The calponin-homology domain of gelation factor, from Dictyostelium discoideum, poses a problem of mixed chemistry. At this largely helical site, greasy leucines, isoleucines and prolines sit among acidic and basic side chains. A binder has to cover the nonpolar surface while leaving the charges either a partner or access to water.

The target: NSPKAALLEWVRKQVAPYKVVVNNFTDSWCDGRVLSALTDSLKPGVREMSTLTGDAVQDIDRSMDIALEEYEIPKIMDANDMNSLPDELSVITYVSYFRDYAL

The starting nanobody: EVQLVESGGGLVQPGRSLTLSCAASGFNIRFALMGWYRQAPGKQRELVAAIRLGKTKYADSVKGRFTISRDNAKNSIYLQMNSLRPEDTALYYCAIIFGVWAEISSGDDAEYWGQGTQVTVSS

Here is the predicted structure of the unmutated complex.
């Protein structure tokens, strides 16, 4: 399997308990729910899904802040960019930091 | 469109030095896992060096002789190759690596490749 396919499958497994569906590294990430679930999955309780506001940019940015604080994952892309037609390579790059943290 | 363009290859004598450059366009490589690979005739492509932020990793065969670096302003990575040997003769490729830092492996870990630059070390 390709590294991209393996990374996507890992994300799917991480977020499955949160009942969040992820199909790609582009539009699936726009509403901030995948990122928020992934963030919480690495340290349950740090990004409770009940606290999402429904404002995607705000929710994405908060999850990125938490990932920086808790996992030292740099904020490599702007929350506005993830919310609107995110660049696939940028999302993959960002998510790869989460995978590295989990190992 | 993401493109990687290698340059700096050539024919050099054993013991000499060469600097390879890889210029990226269409993507900001500042946070990316980037690497240099090489492929000698009849051999499988192998990882030579990788860089992500402040971390570097090298193949055992090149440790102490080669140095990978990144210049964010030029959106480029470099491979400084010192004390070159005939066994360093290969086509050298720049790549964006989709693997995790801990488990970088050859060949199948990269999504974007350059076309390569030839390095020939010969008397």
């Amino acid at each position: 399997n390709s590294p991209k396919a393996a990374l996507l499958e890992w994300v799917r497994k991480q977020v499955a308990p949160y009942k969040v569906v992820v199909n790609n590294f582009t539009d699936s990430w726009c509403d901030g729910r995948v990122l928020s679930a992934l963030t919480d999955s690495l340290k349950p309780g740090v990004r409770e899904m009940s606290t999402l506001t429904g404002d995607a940019v705000q929710d994405i940015d908060r999850s990125m802040d938490i990932a920086l604080e808790e996992y030292e994952i740099p904020k490599i892309m702007d929350a506005n960019d993830m919310n609107s037609l995110p660049d696939e390579l940028s999302v993959i790059t960002y998510v790869s930091y989460f995978r590295d943290y989990a190992l | 469109e993401v493109q990687l363009v290698e340059s700096g290859g050539g024919l050099v004598q054993p013991g000499r030095s060469l600097t390879l450059s890889c210029a990226a366009s269409g993507f900001n490589i500042r946070f990316a896992l980037m690497g240099w690979y090489r492929q000698a005739p009849g051999k499988q492509r192998e990882l030579v060096a990788a860089i992500r932020l402040g971390k570097t990793k090298y193949a055992d065969s090149v440790k102490g002789r080669f140095t990978i670096s990144r210049d964010n302003a030029k959106n480029s990575i470099y491979l400084q190759m010192n004390s070159l040997r005939p066994e360093d003769t290969a086509l050298y490729y720049c790549a964006i690596i989709f693997g995790v830092w801990a488990e970088i492996s050859s060949g199948d870990d990269a999504e974007y490749w350059g076309q390569g630059t030839q390095v020939t070390v010969s008397s």

All structures and outcomes here are computed predictions, and none has been tested at the bench. Residues are numbered sequentially along each chain, not by an antibody scheme.

At the start, the nanobody's CDR1 and CDR2 loops meet at target Y97, while CDR3 stretches from target P3 to target L103. Each candidate mutates the binder in the baseline, the best design so far.

What happens when V100E puts an acid into CDR3?

Result: The calculation strongly disfavors it. The valine rests against target R99, D100 and L103, whereas glutamate keeps only R99. Binder F98 gains a backbone hydrogen bond, but other CDR3 contacts are lost. A negative charge so near target D100 is a likely cause.

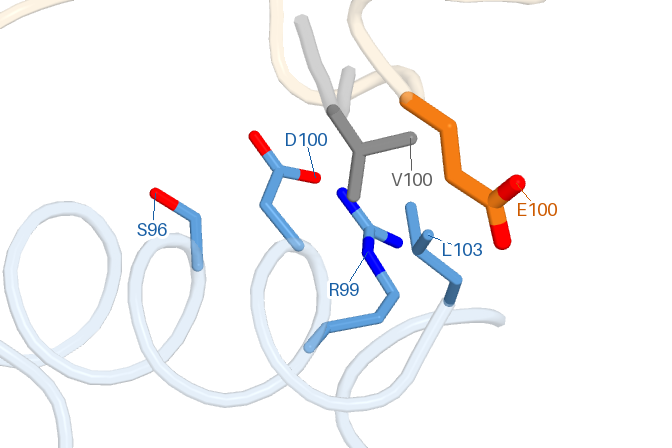
V100E with target S96, R99, D100 and L103, showing the old side chain in gray, the new one in orange and target residues in blue. Only one of the repeated predictions is pictured each time, with dashes for its possible hydrogen bonds; the discussion ignores those that don't recur across predictions.

Does removing a CDR3 charge with D109S matter?

Result: The calculation is indifferent, and the baseline stays. Aspartate and serine both only graze target P3, so there seems to be little to gain or lose.

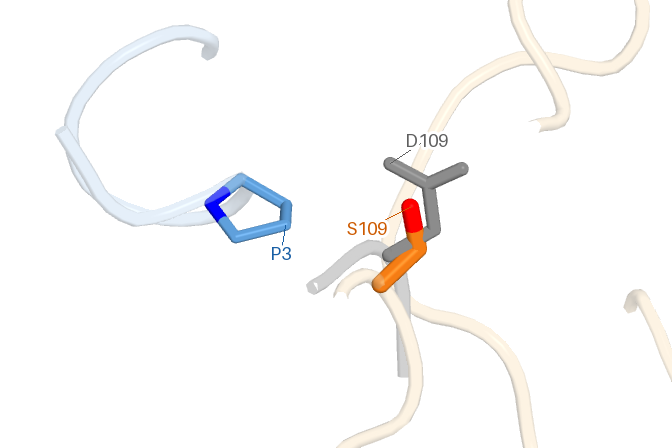
D109S beside target P3.

How does the larger CDR3 side chain of I96Y fare?

Result: It is disfavored. Tyrosine keeps the contact with target L89 and adds a hydrogen bond to target T93, but binder F27 loses touch with target S90. The ring may crowd its surroundings at a cost the new bond cannot repay.

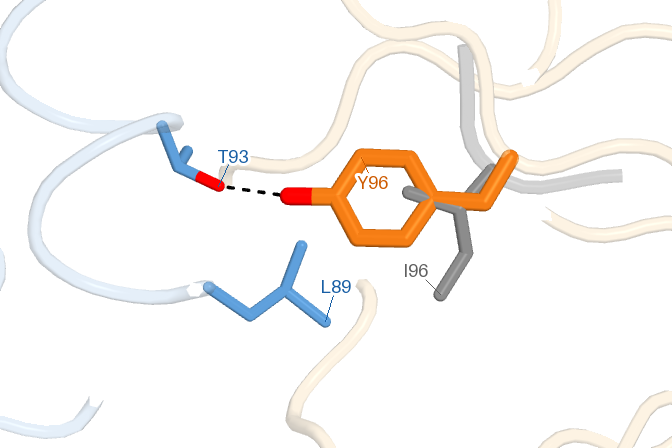
I96Y with target L89 and T93.

What about changing CDR1 and CDR3 together, with F31H+F98L?

Result: The pair comes out about level and is not kept. Histidine retains target I76 and the backbone hydrogen bond to target Y97, but lets go of P74. Leucine holds target P3 and I92 while giving up K4 and L89. The lost contacts may be dispensable, or the two mutations may offset each other.

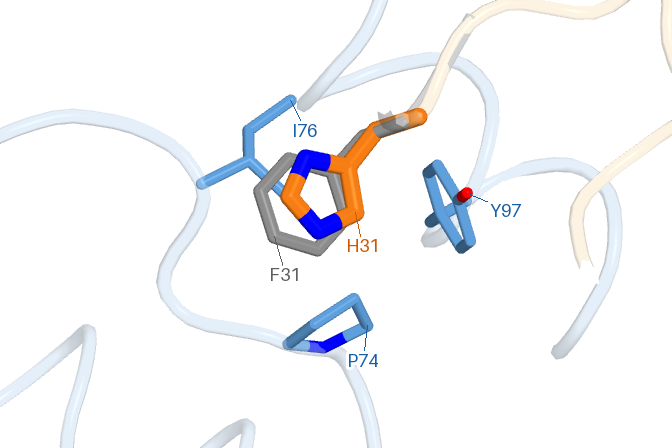
F31H with target P74, I76 and Y97.

What does F98I+W101F, shrinking two CDR3 side chains, do?

Result: It is favored by the calculation and becomes the baseline. Isoleucine keeps target P3 and I92 and drops K4 and L89. Position 101 retains its backbone hydrogen bond to target D100, while binder A102 loses its own. These contacts do not explain the gain, and neither mutation can take sole credit.

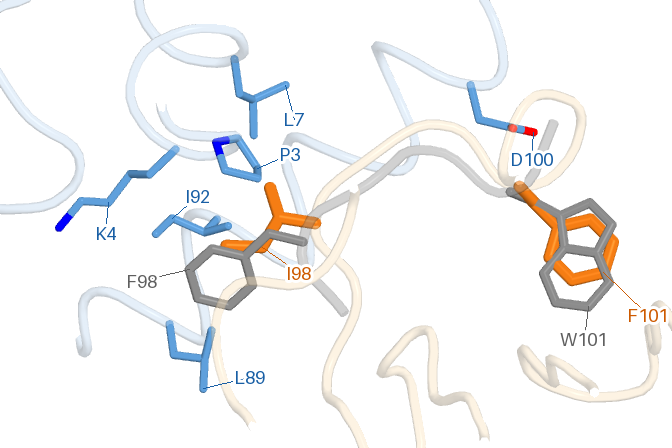
F98I+W101F with target P3, K4, L7, L89, I92 and D100.

Does F101I+E103F, moving a ring further along CDR3, change things?

Result: There is no clear preference, so the baseline holds. Position 101 trades its backbone hydrogen bond to target D100 for a faint touch. Phenylalanine lies against target L103 as glutamate does, and binder V2 picks up target L89.

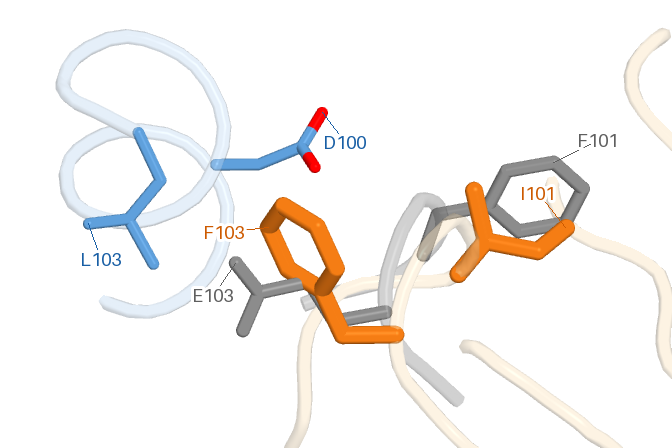
F101I+E103F with target D100 and L103.

What if F27L+F31L turns both CDR1 phenylalanines into leucines?

Result: This candidate is heavily disfavored. In the baseline, F27 covers target L89 and S90, while F31 meets target P74 and I76 and makes a backbone hydrogen bond to Y97. The mutant cannot be placed reliably on the target, so its contacts are unknown. The rings may help seat CDR1.

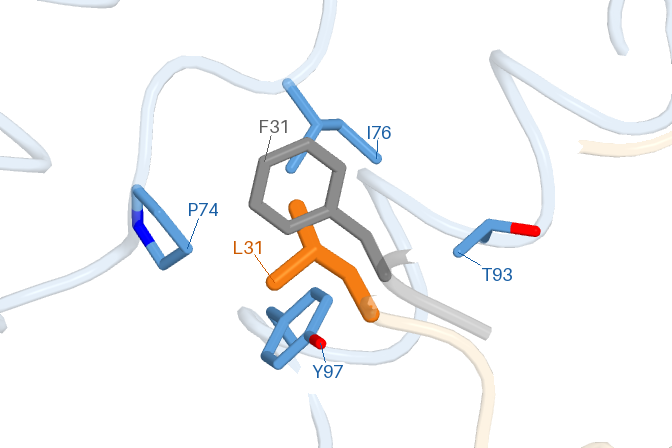
F31L with target P74, I76, T93 and Y97.

Does shortening a CDR3 acid with E111D register?

Result: It is neither favored nor disfavored, and is set aside. Glutamate brushes target S2, P3 and K4, and aspartate still brushes the last two with the same charge. Binder A102 regains its backbone hydrogen bond to target D100, without evident benefit.

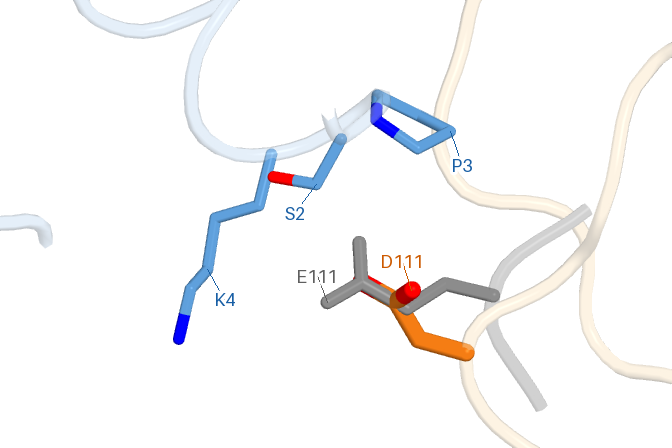
E111D with target S2, P3 and K4.

How does R52F, swapping a CDR2 charge for a ring, turn out?

Result: It is disfavored by a wide margin. Arginine lies against target Y97 and forms a salt bridge with target D100. Phenylalanine keeps only Y97, and neighboring binder L53 loses its contact with that tyrosine. The missing charge pair probably accounts for much of the drop.

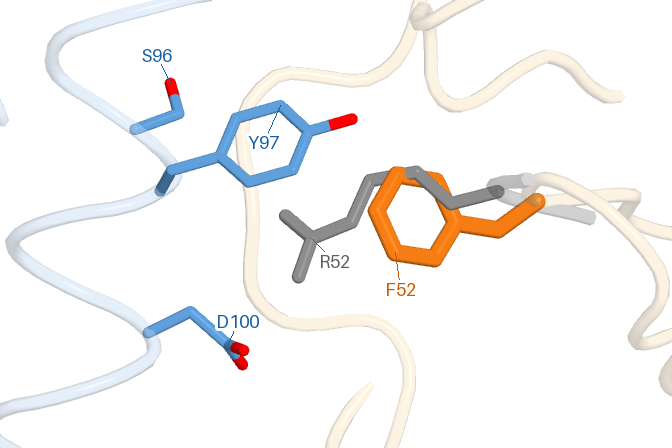
R52F with target S96, Y97 and D100.

What follows from trimming a CDR3 methyl group with A110G?

Result: The calculation sees a near tie, and alanine stays. Its light touch on target P3 disappears with glycine, which suggests that the contact contributes little.

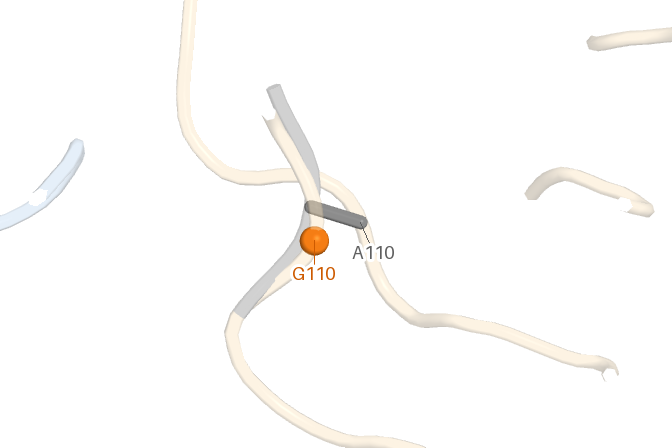
A110G, with no target residue close enough to draw.

What does F31L do on its own?

Result: The calculation disfavors it, though less than the double leucine mutant. Leucine preserves target P74, I76 and the backbone hydrogen bond to Y97, and even adds packing against that tyrosine. The contacts therefore do not explain the loss. Perhaps a flat ring fits this surface better than a branched chain, which would agree with the earlier histidine candidate.

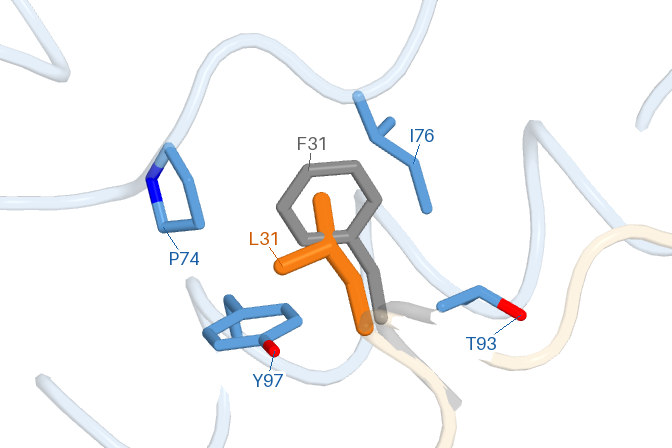
F31L with target P74, I76, T93 and Y97.

What happens when I98E brings a charge to a nonpolar CDR3 contact?

Result: The outcome is about even, and isoleucine remains. Glutamate leaves target P3, keeps I92, reaches L89 and forms a hydrogen bond between its backbone and that of target K4. Binder E103 also gains a salt bridge to target R99. These additions may be offset by repulsion from nearby target E88.

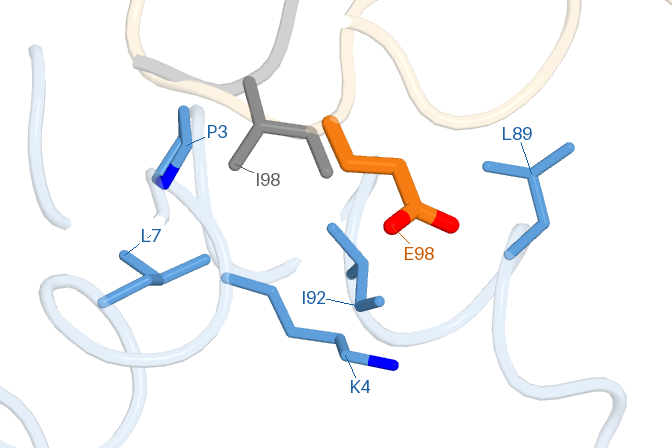
I98E with target P3, K4, L7, L89 and I92.

How about adding bulk and positive charge to CDR3 with I98W+A102K?

Result: The combination is disfavored. Tryptophan gives up target P3 and spreads across K4, E88, L89 and I92. Lysine turns alanine's faint contact with target D100 into hydrogen bonds and reaches target L103. Binder E103 pairs with target R99, but binder F101 loses its backbone bond to D100. A broader interface is no guarantee of progress, and the blame cannot be assigned to either mutation.

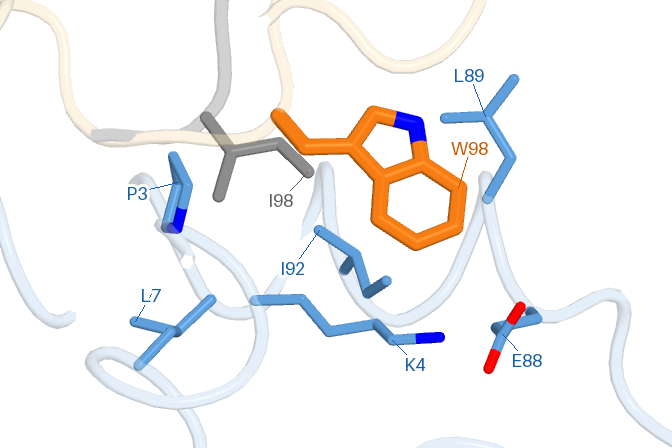
I98W with target P3, K4, L7, E88, L89 and I92.

Does shifting a branch point with I98L make a difference?

Result: The calculation rates the two alike, so the baseline is unchanged. Both isomers sit against target P3 and I92, and binder A102 recovers its backbone bond to target D100. This patch seems relaxed about exact shape.

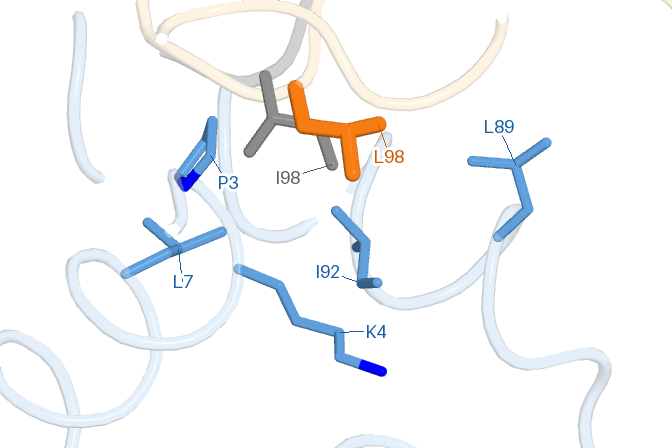
I98L with target P3, K4, L7, L89 and I92.

What of Y112I, at the end of CDR3?

Result: It proves neutral and is not adopted. Isoleucine leans on target L89 just as tyrosine does, suggesting that a nonpolar side chain is enough here.

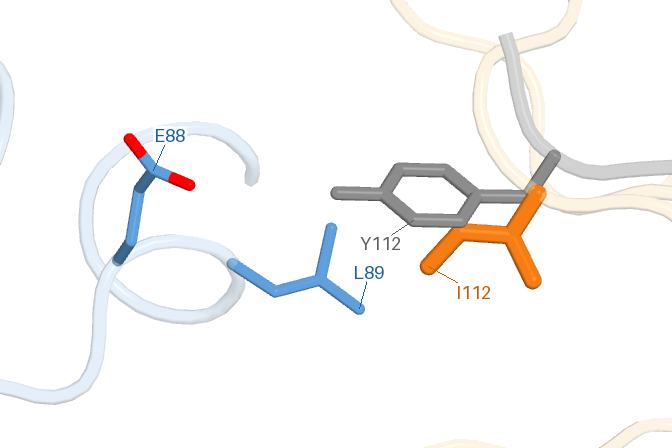
Y112I with target E88 and L89.

How does the calculation treat a new CDR3 acid, A102D?

Result: It favors the mutation, which joins the baseline. Alanine only skims target D100, and aspartate has no lasting target contact. Elsewhere, binder V2 gains target L89 and binder V100 loses target D100. The contacts offer no clear explanation, although an exposed aspartate could influence the loop's shape.

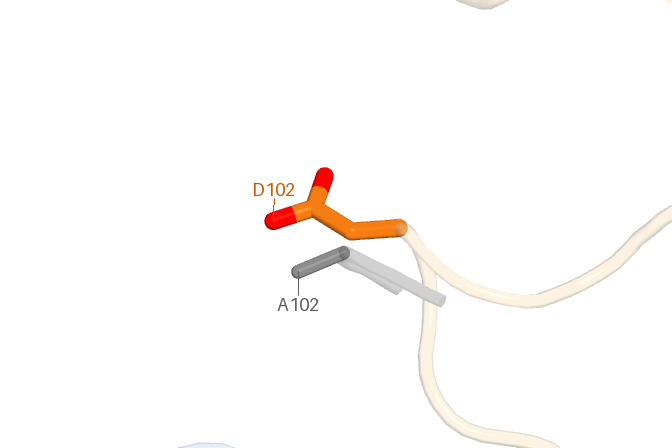
A102D, with no target residue near enough to show.

And F101K, placing a positive charge next door?

Result: This one is disfavored. In the current baseline, phenylalanine lightly touches target D100. Lysine finds no stable partner on the target, although binder I98 gains target K4. Since tryptophan, phenylalanine and isoleucine are all tolerated in earlier designs, a hydrophobic residue here may support the loop itself.

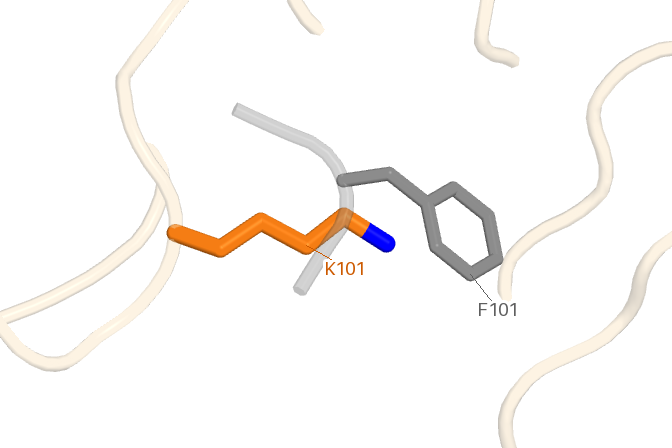
F101K, with the old binder laid onto the new pose and no target residue close enough to draw.

What does reversing a CDR3 charge with E103R bring?

Result: The reversal is favored and carried into the baseline. By now glutamate has no persistent target contact, and arginine merely grazes target L103. No new salt bridge explains the gain. A better charge balance near binder D102 and target D100 is one possibility.

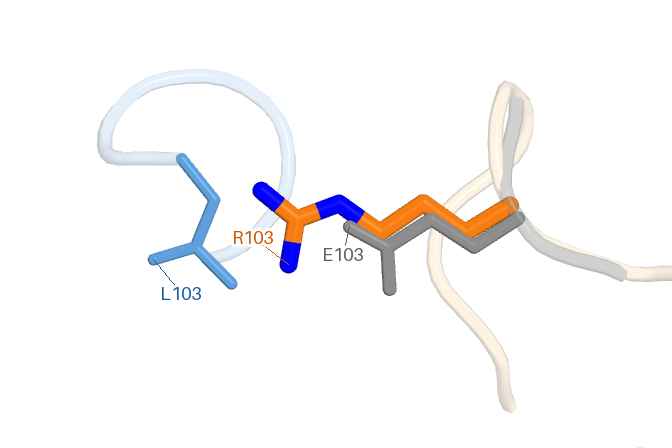
E103R beside target L103.

Does the opposite reversal in CDR1, R30E, have an effect?

Result: The calculation leans neither way, and arginine stays. Neither side chain holds a contact with the target, which is consistent with the even outcome.

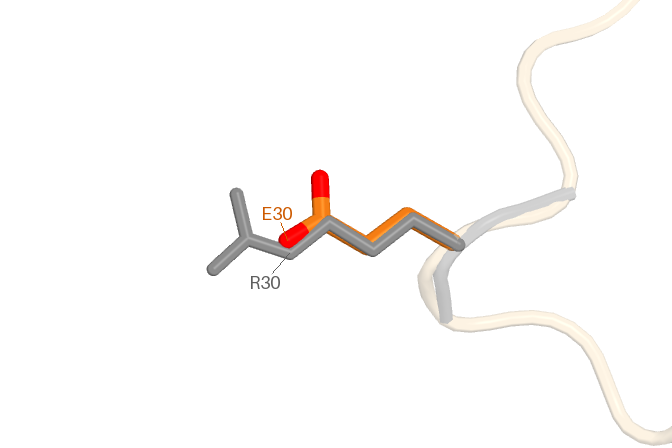
R30E, with no target residue close enough to appear.

The best design overall carries F98I+W101F+A102D+E103R, all in CDR3. The calculation strongly favors it over the start and predicts its interface with confidence.

The final nanobody: EVQLVESGGGLVQPGRSLTLSCAASGFNIRFALMGWYRQAPGKQRELVAAIRLGKTKYADSVKGRFTISRDNAKNSIYLQMNSLRPEDTALYYCAIIIGVFDRISSGDDAEYWGQGTQVTVSS

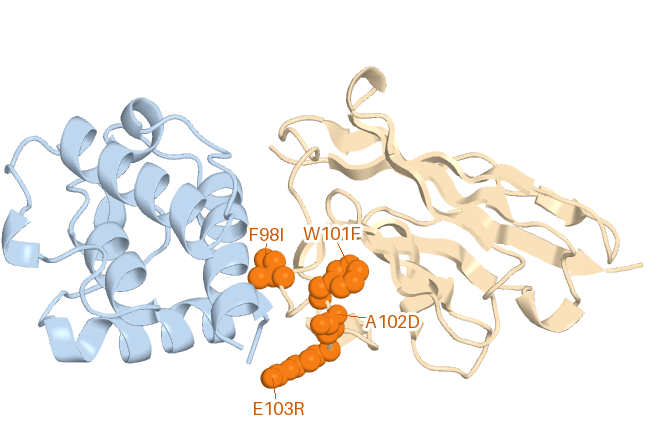
The whole final complex, with the target in pale blue, the binder in pale orange and side chains that differ from the start as orange spheres.

Against this target, the predictions favor a mostly hydrophobic interface with one key charge pair. Binder V2, F27, I96 and Y112 gather around target L89, binder F31 covers target P74, I76 and Y97, and binder R52 and L53 also meet Y97, with the arginine bridging to target D100. Binder I98 rests on target P3, L7 and I92, binder V100 touches target R99, and binder F101 makes a backbone hydrogen bond to target D100.

The favored recipe keeps the CDR1 rings, arginine at 52, isoleucine at 96, valine at 100 and a hydrophobic residue at 101. Position 98 accepts isoleucine, leucine or even glutamate, and 112 does not need its ring. Aspartate at 102 and arginine at 103 are preferred despite little direct contact, while 30 and 109 to 111 tolerate the changes tried. The predictions argue against leucine at 31, tyrosine at 96, lysine at 101 and the I98W+A102K pair, and most strongly against glutamate at 100, phenylalanine at 52 and replacing both CDR1 rings with leucine.